# Reading a minibinder interface one mutation at a time

The target is an ABM domain-containing protein from Thermoplasmatales, possibly just one domain of it: MSEEIVNIGFFYDVKRGHESEFERQFSDVLRYLKENGKGIKDAKLYREVDSSQYLILSTWESVDAFREFVESEAFKSVTHSGAEILNGKPYHRIFLTHIPQ

The starting binder is a 71-residue minibinder with two helices: DSLLLRMYAYPLLRFAEDLARSMLEEAENGGASEAEIEDLRRWADDMESEVEFFEENVLPPMMEEWRRRFQ

Structure prediction before any mutation:
Amino acid sequence: MSEEIVNIGFFYDVKRGHESEFERQFSDVLRYLKENGKGIKDAKLYREVDSSQYLILSTWESVDAFREFVESEAFKSVTHSGAEILNGKPYHRIFLTHIPQ
Amino acid sequence: DSLLLRMYAYPLLRFAEDLARSMLEEAENGGASEAEIEDLRRWADDMESEVEFFEENVLPPMMEEWRRRFQ
Repeated sequence: MSEEIVNIGFFYDVKRGHESEFERQFSDVLRYLKENGKGIKDAKLYREVDSSQYLILSTWESVDAFREFVESEAFKSVTHSGAEILNGKPYHRIFLTHIPQ
Repeated sequence: DSLLLRMYAYPLLRFAEDLARSMLEEAENGGASEAEIEDLRRWADDMESEVEFFEENVLPPMMEEWRRRFQ
């Protein structure tokens, strides 16, 4: 029986003049997905003709594979990284006030 | 670059919540087992919580940096 393929697409508007930087940085996203996205079949970046709007399209072999990825520790690390930094830094600053300066 | 990765992760997370809710509704309407419904409800609730966390704690500084670099 054929597997249920999941295709997920997202659109981004990129400021004129920053297209090359955006495109270069997408290769980091691709690398991350290939290293951590078990069950991903493909990920591609498309640019709309005559504009700076982009489509990122990823293809997953099944809903189960996709679910496993979004529940993974690797993905949670990405979605929590900003908050983790904030929570860690206040503790180090509090440590400084412990030395009554 | 963690900025673009987070910019990609956010809509993926939103999609996961929408997908989980859709599958839950379909399972409830289609008479799926109680175990399957409970599993899908847990996934949907977990994804909702992850979206709320991201939107409150990660998204504001991320969007500020995005506008600075790409807008």

The site combines target strands, carrying Ile8, Phe10 and Tyr12, with helices carrying Phe22, Val29, Phe66 and Phe75. Polar target residues such as Glu21, Arg67 and His80 meet the binder's second helix.

Nothing here is measured in a laboratory: every structure and every effect is a computed prediction. Each variant is compared with the parent sequence, the best design so far. Mutations are always in the binder.

## Isoleucine in place of Val58

Q: What does isoleucine in place of Val58, in the second helix, do?

A: Predicted binding is unchanged. Valine only grazes target Thr79 and Ala83, whereas isoleucine rests against target His80 and Ala83. The pose shifts without a net benefit, so the parent sequence stays.

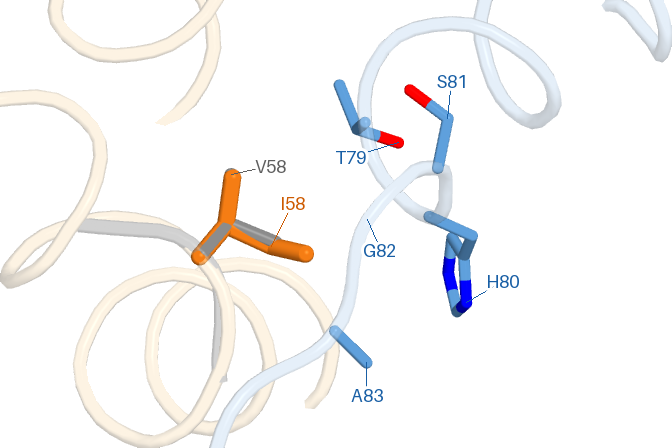
Isoleucine in place of Val58 near target Thr79, His80 and Ala83, with the old binder overlaid on the new pose; the old side chain is gray, the new one orange and target residues blue. Here and below, any dashes link polar atoms that lie close in one sampled model; the text goes by what most predictions agree on, which may be fewer bonds.

## Isoleucine in place of Ala16, leucine in place of Phe70

Q: How does the binder fare with isoleucine in place of Ala16 and leucine in place of Phe70?

A: The predicted effect is strongly negative, and the pair is dropped. In the parent sequence, Ala16 sits against target Phe66 and Val70, and Phe70 against target Val14, Glu21 and Phe22. The variant cannot be placed reliably on the target. Crowding at 16, loss of the ring at 70, or both could be responsible.

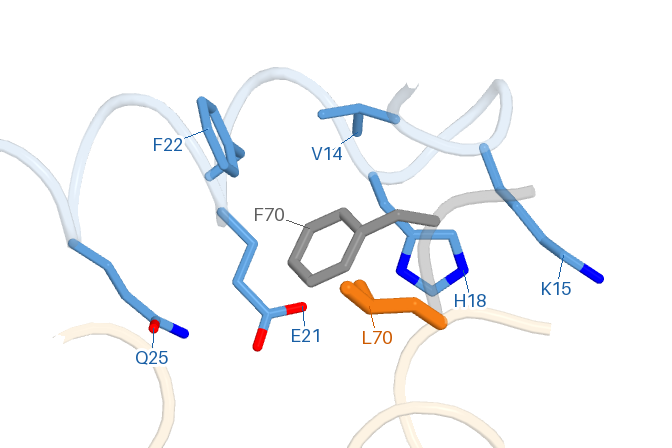
Leucine in place of Phe70, with target Val14, Lys15, Glu21 and Phe22.

## Proline in place of Asp1

Q: What follows from proline in place of Asp1, at the N-terminus?

A: The modelled interaction gets stronger, and this becomes the parent sequence. Aspartate hardly reaches target Gln25, while proline settles against target Val78 and Ser81. Binder Leu4 also gains contact with target Tyr12 and a backbone hydrogen bond to Gln25, though binder Arg69 loses its bond to Gln25. A rigid, nonpolar ring plausibly seats this end better.

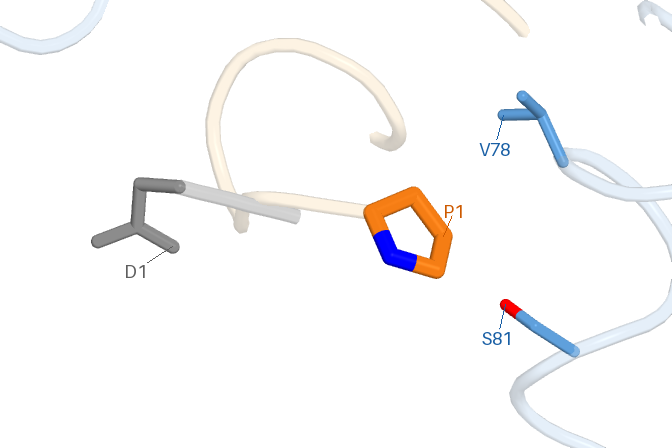
Proline in place of Asp1 beside target Val78 and Ser81, with the old binder overlaid on the new pose.

## Asparagine in place of Leu3, aspartate in place of Leu5

Q: What about asparagine in place of Leu3 with aspartate in place of Leu5?

A: This is predicted to impair binding severely and is discarded. Position 3 loses its marginal contact with target Gln25. Leu5 lies against target Val29, Tyr32 and Val78, but aspartate only brushes the valines. A charge on that oily patch is the likelier problem, although neither mutation is tested alone.

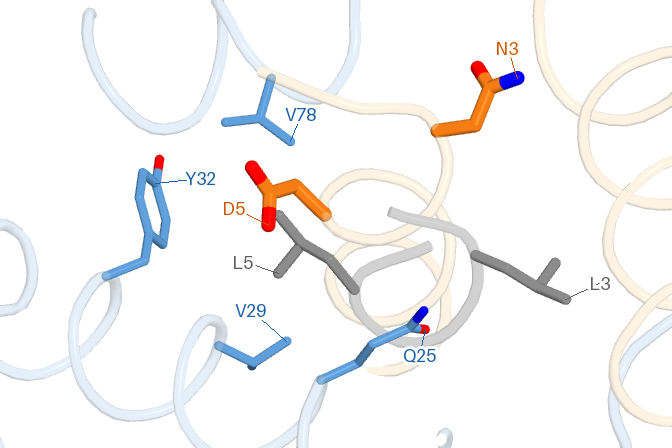
Asparagine in place of Leu3 and aspartate in place of Leu5, with target Gln25, Val29, Tyr32 and Val78.

## Lysine in place of Leu5, leucine in place of Asp39

Q: How do lysine in place of Leu5 and leucine in place of Asp39 perform?

A: Predicted binding is reduced, so neither is kept. Lysine still meets target Tyr32 but loses Val29 and Val78. Leucine cannot reproduce Asp39's salt bridge to target Arg67. Either loss could explain the decline.

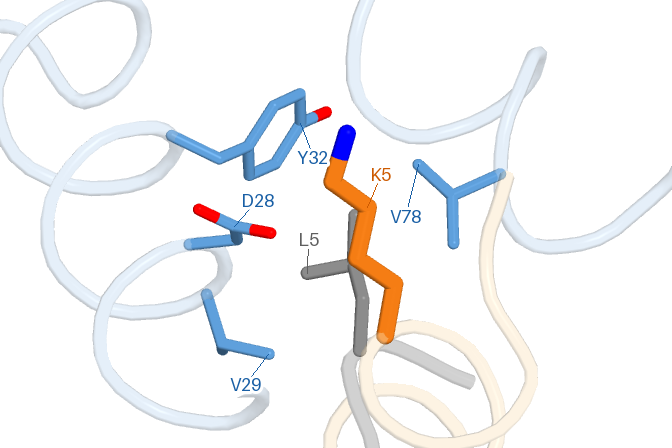
Lysine in place of Leu5, with target Val29, Tyr32 and Val78.

## Phenylalanine in place of Met7

Q: What happens with phenylalanine in place of Met7, in the first helix?

A: The predicted effect is neutral, and methionine stays. Both residues hydrogen-bond to target Tyr12 through their backbone, and the ring finds no steady partner.

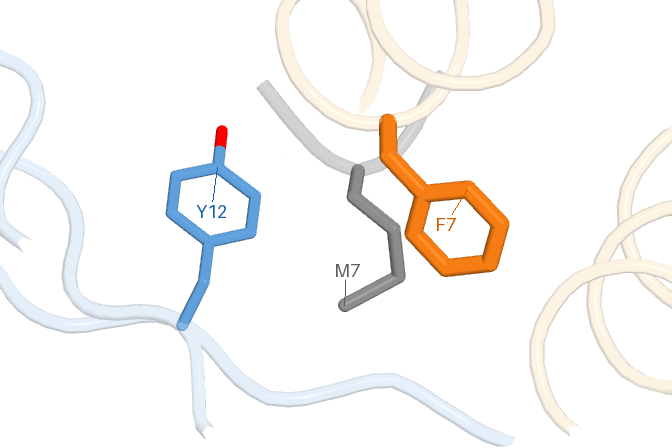
Phenylalanine in place of Met7 beside target Tyr12.

## Glutamate in place of Asp39, glycine in place of Phe53

Q: What results from glutamate in place of Asp39 and glycine in place of Phe53?

A: The pair is expected to hurt and is set aside. Glutamate preserves the salt bridge to target Arg67, but glycine gives up Phe53's contacts with target His80 and Ala83. Glycine also tends to loosen helices, making it the more plausible, though unproven, cause.

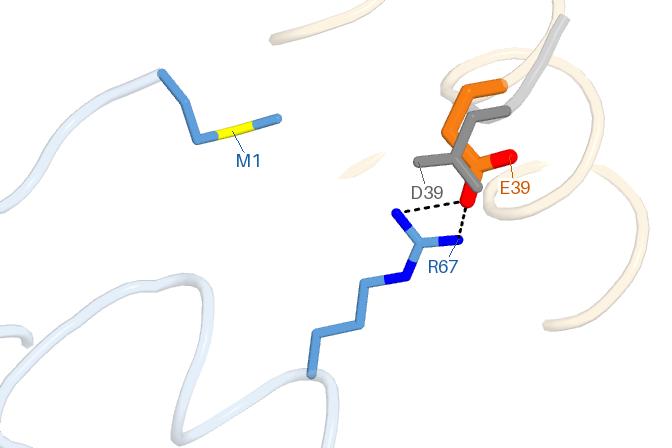
Glutamate in place of Asp39, with target Met1 and Arg67.

## Isoleucine in place of Met7

Q: What does isoleucine in place of Met7 bring?

A: The modelled interaction gets weaker, so Met7 remains. Isoleucine leans on target Tyr12, but the backbone hydrogen bond disappears, as does binder Leu4's contact with that tyrosine. Since phenylalanine is tolerated, branching next to the backbone may matter more than size.

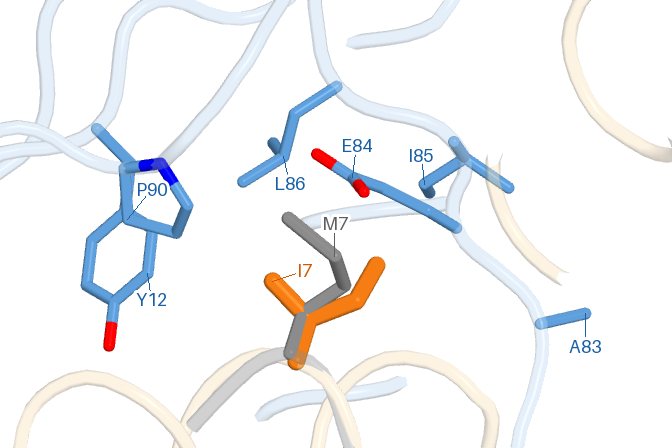
Isoleucine in place of Met7 near target Tyr12 and Ala83 to Leu86, with the old binder overlaid on the new pose.

## Glycine in place of Ala16

Q: How does glycine in place of Ala16 fare?

A: The predicted effect is negative, and alanine stays. Without its methyl group, this position loses target Val70 and scarcely meets Phe66. Binder Leu12 also loses target Phe69 and Val70. Alanine probably fills a small space while steadying the helix.

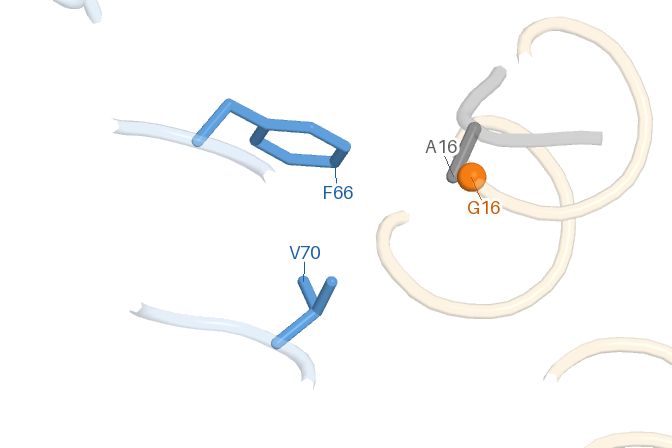
Glycine in place of Ala16, with target Phe66 and Val70.

## Leucine in place of Phe53

Q: What comes of leucine in place of Phe53?

A: Predicted binding holds level, and the parent sequence stands. Leucine keeps contact with target His80 but not Ala83, suggesting that an aromatic ring is optional here.

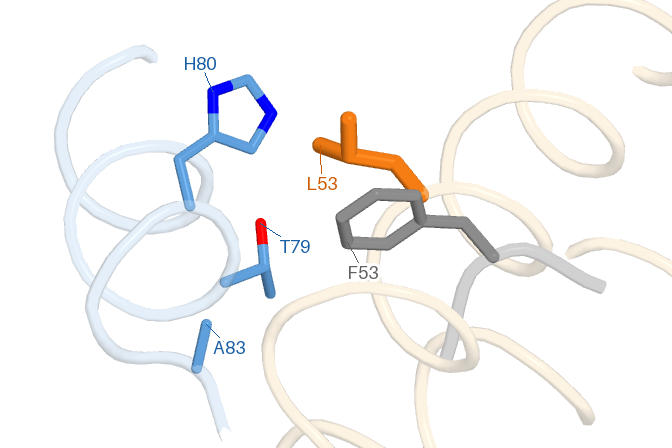
Leucine in place of Phe53, with target Thr79, His80 and Ala83.

## Glutamine in place of Phe70

Q: What is the effect of glutamine in place of Phe70, near the C-terminus?

A: It is predicted to impair binding and is not retained. Glutamine keeps a backbone hydrogen bond to target Lys15 and lies against that residue, but abandons the ring's contacts with target His18, Glu21, Phe22 and Gln25. A broad aromatic face seems to suit this surface.

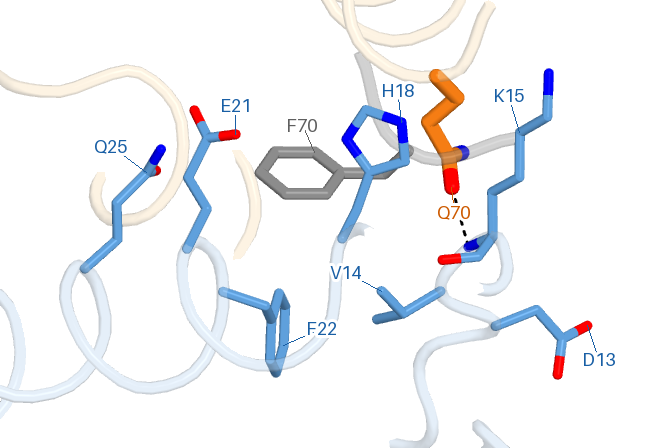
Glutamine in place of Phe70, with target Lys15, His18, Glu21, Phe22 and Gln25.

## Methionine in place of Leu13, glutamate in place of Arg69

Q: What happens with methionine in place of Leu13 and glutamate in place of Arg69?

A: Predicted binding is improved, and both mutations enter the parent sequence. Methionine meets target Phe75 and Thr79, just as leucine does. Position 69 keeps its backbone hydrogen bond to target His18, but trades a salt bridge with target Glu21 for a nearby like charge. These contacts do not explain the gain, and neither mutation can claim it alone.

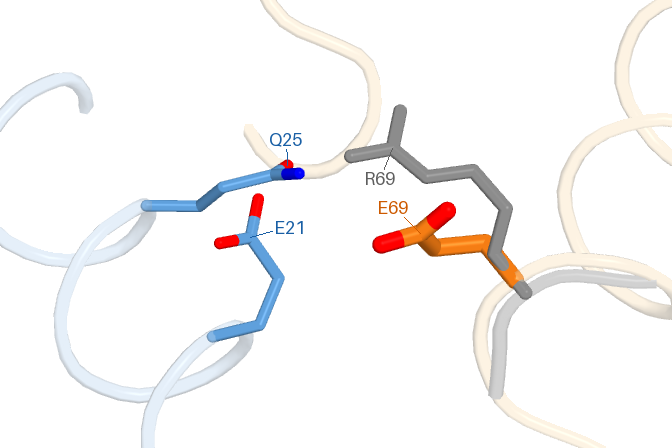
Glutamate in place of Arg69, with target Glu21 and Gln25.

## Alanine in place of Leu3, aspartate in place of Leu19

Q: How do alanine in place of Leu3 and aspartate in place of Leu19 perform?

A: The modelled interaction gets much weaker, and both are dropped. Position 3 skims target Gln25 either way. Leu19 covers target Val63 and Phe66, whereas aspartate keeps only a faint contact with Val63. Charge against this nonpolar surface is the probable cost, though it is not isolated.

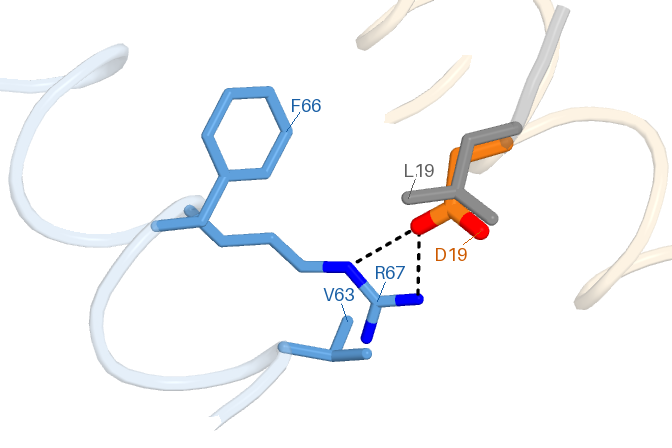
Aspartate in place of Leu19, with target Val63, Phe66 and Arg67.

## Valine in place of Tyr8

Q: What does valine in place of Tyr8 do?

A: It is expected to hurt, so tyrosine stays. Tyr8 contacts target Phe10, Val29, Leu33 and Ile56 and hydrogen-bonds to target Ser58. Valine retains only Val29, apparently too short to fill the pocket and lacking a hydroxyl for the serine.

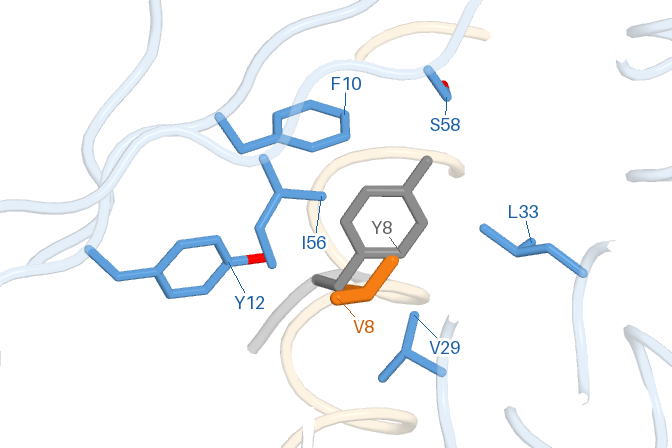
Valine in place of Tyr8, with target Phe10, Val29, Leu33, Ile56 and Ser58.

## Leucine in place of Phe53 and of Glu69

Q: What about leucine in place of both Phe53 and Glu69?

A: Predicted binding is unchanged, and neither is adopted. Leu53 only grazes target His80. Leu69 rests on target Glu21 and keeps the backbone bond to target His18. Removing the like charge brings no evident benefit in this pairing.

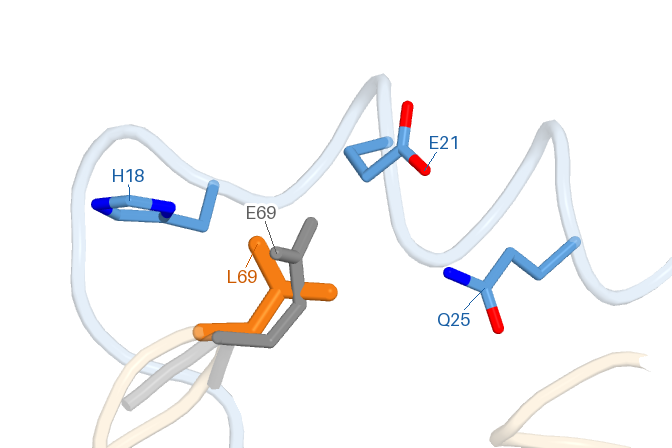
Leucine in place of Glu69, with target His18, Glu21 and Gln25.

## Asparagine in place of Pro11, isoleucine in place of Val58

Q: What follows from asparagine in place of Pro11 with isoleucine in place of Val58?

A: The predicted effect is positive, and both are carried forward. Asparagine keeps proline's contact with target Phe10 and adds contact and a hydrogen bond with target Tyr12, while binder Met7 loses its bond to that tyrosine. Isoleucine again reaches target His80 and Ala83. Its neutral result in the starting binder points toward asparagine, although the two may cooperate.

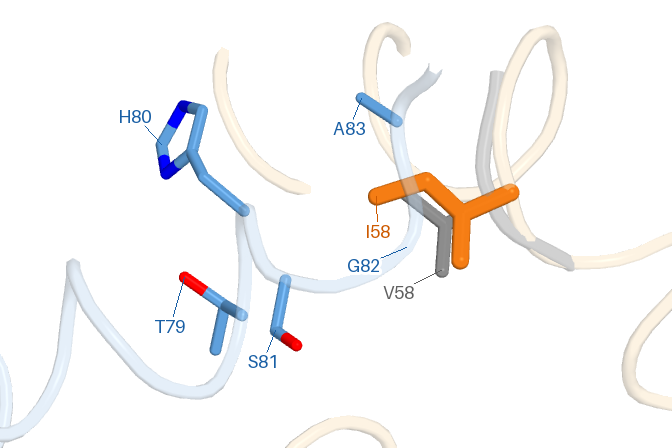
Isoleucine in place of Val58, with target Thr79, His80 and Ala83.

## Tyrosine in place of Leu3

Q: How does tyrosine in place of Leu3 fare?

A: Predicted binding is reduced, and leucine remains. In this parent sequence, Leu3 makes a backbone hydrogen bond to target Gln25, which tyrosine merely brushes. Binder Asn11 and Trp66 also stop packing against target Tyr12, so the substitution may disturb how the helices sit.

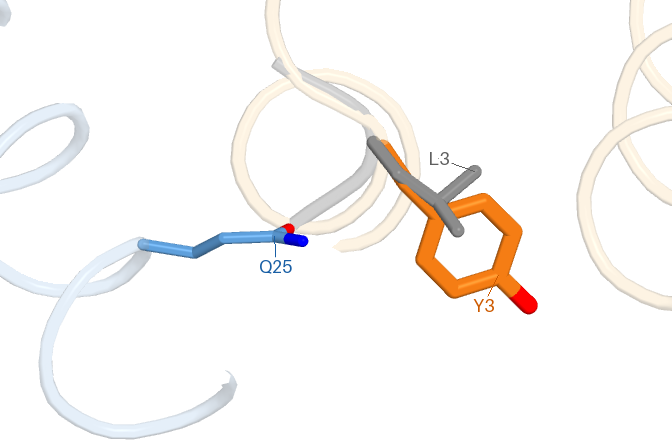
Tyrosine in place of Leu3 beside target Gln25.

## Glutamine in place of Asn11, histidine in place of Ile58

Q: What results from glutamine in place of Asn11 and histidine in place of Ile58?

A: The modelled interaction is about the same, so the parent sequence stays. Glutamine reproduces asparagine's contacts with target Phe10 and Tyr12, including the hydrogen bond. Histidine only skims target Thr79, His80 and Ser81, suggesting that close packing at 58 matters little.

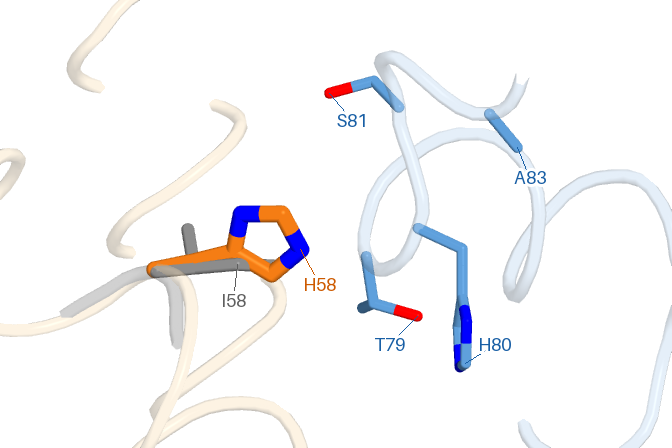
Histidine in place of Ile58, with target Thr79, His80, Ser81 and Ala83.

## Valine in place of Leu5

Q: What does valine in place of Leu5 do?

A: The predicted effect is neutral, and Leu5 stays. Valine preserves the contacts with target Val29, Tyr32 and Val78 and adds Asp28. Alongside the aspartate and lysine variants, this suggests that nonpolar character counts for more than exact size.

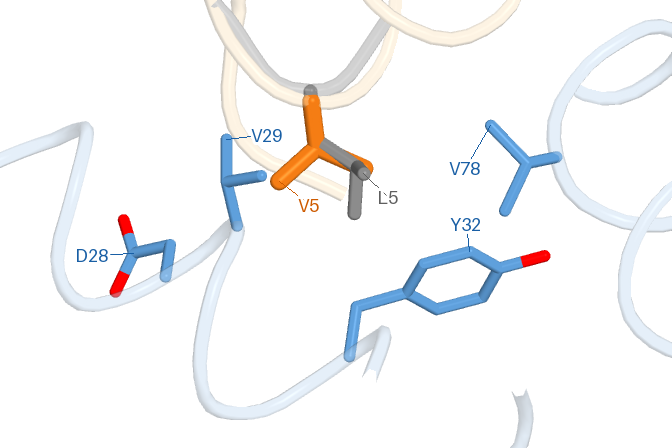
Valine in place of Leu5, with target Asp28, Val29, Tyr32 and Val78.

## The resulting design

The best design carries Pro1, Asn11, Met13, Ile58 and Glu69. Its predicted binding is greatly improved over the start, and its interface is modelled with confidence.

Its sequence is: PSLLLRMYAYNLMRFAEDLARSMLEEAENGGASEAEIEDLRRWADDMESEVEFFEENILPPMMEEWRREFQ

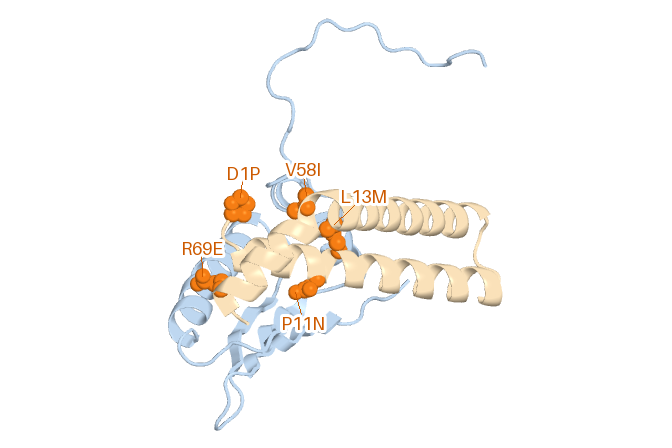
The whole final complex, with the target pale blue, the binder pale orange and side chains that differ from the start as orange spheres.

## What this target wants

The predictions favor a largely nonpolar face on the binder's first helix. Leu4, Leu12 and Phe15, never varied here, cover target residues including Phe22, Phe10 and Phe66. Position 5 suits leucine or valine, position 8 a tyrosine reaching target Ser58, position 16 alanine and position 19 leucine. Proline suits the N-terminus, and an amide at 11 can hydrogen-bond to target Tyr12.

On the second helix, the predictions favor phenylalanine at 70 and, less certainly, an acidic residue at 39 facing target Arg67. Positions 53, 58 and 69 appear more tolerant.

The changes to avoid are isoleucine at 7, tyrosine at 3, valine at 8, glycine at 16 and glutamine at 70. Charges at 5 or 19 and glycine at 53 also look unfavorable in the predictions, though that evidence comes only from paired mutations.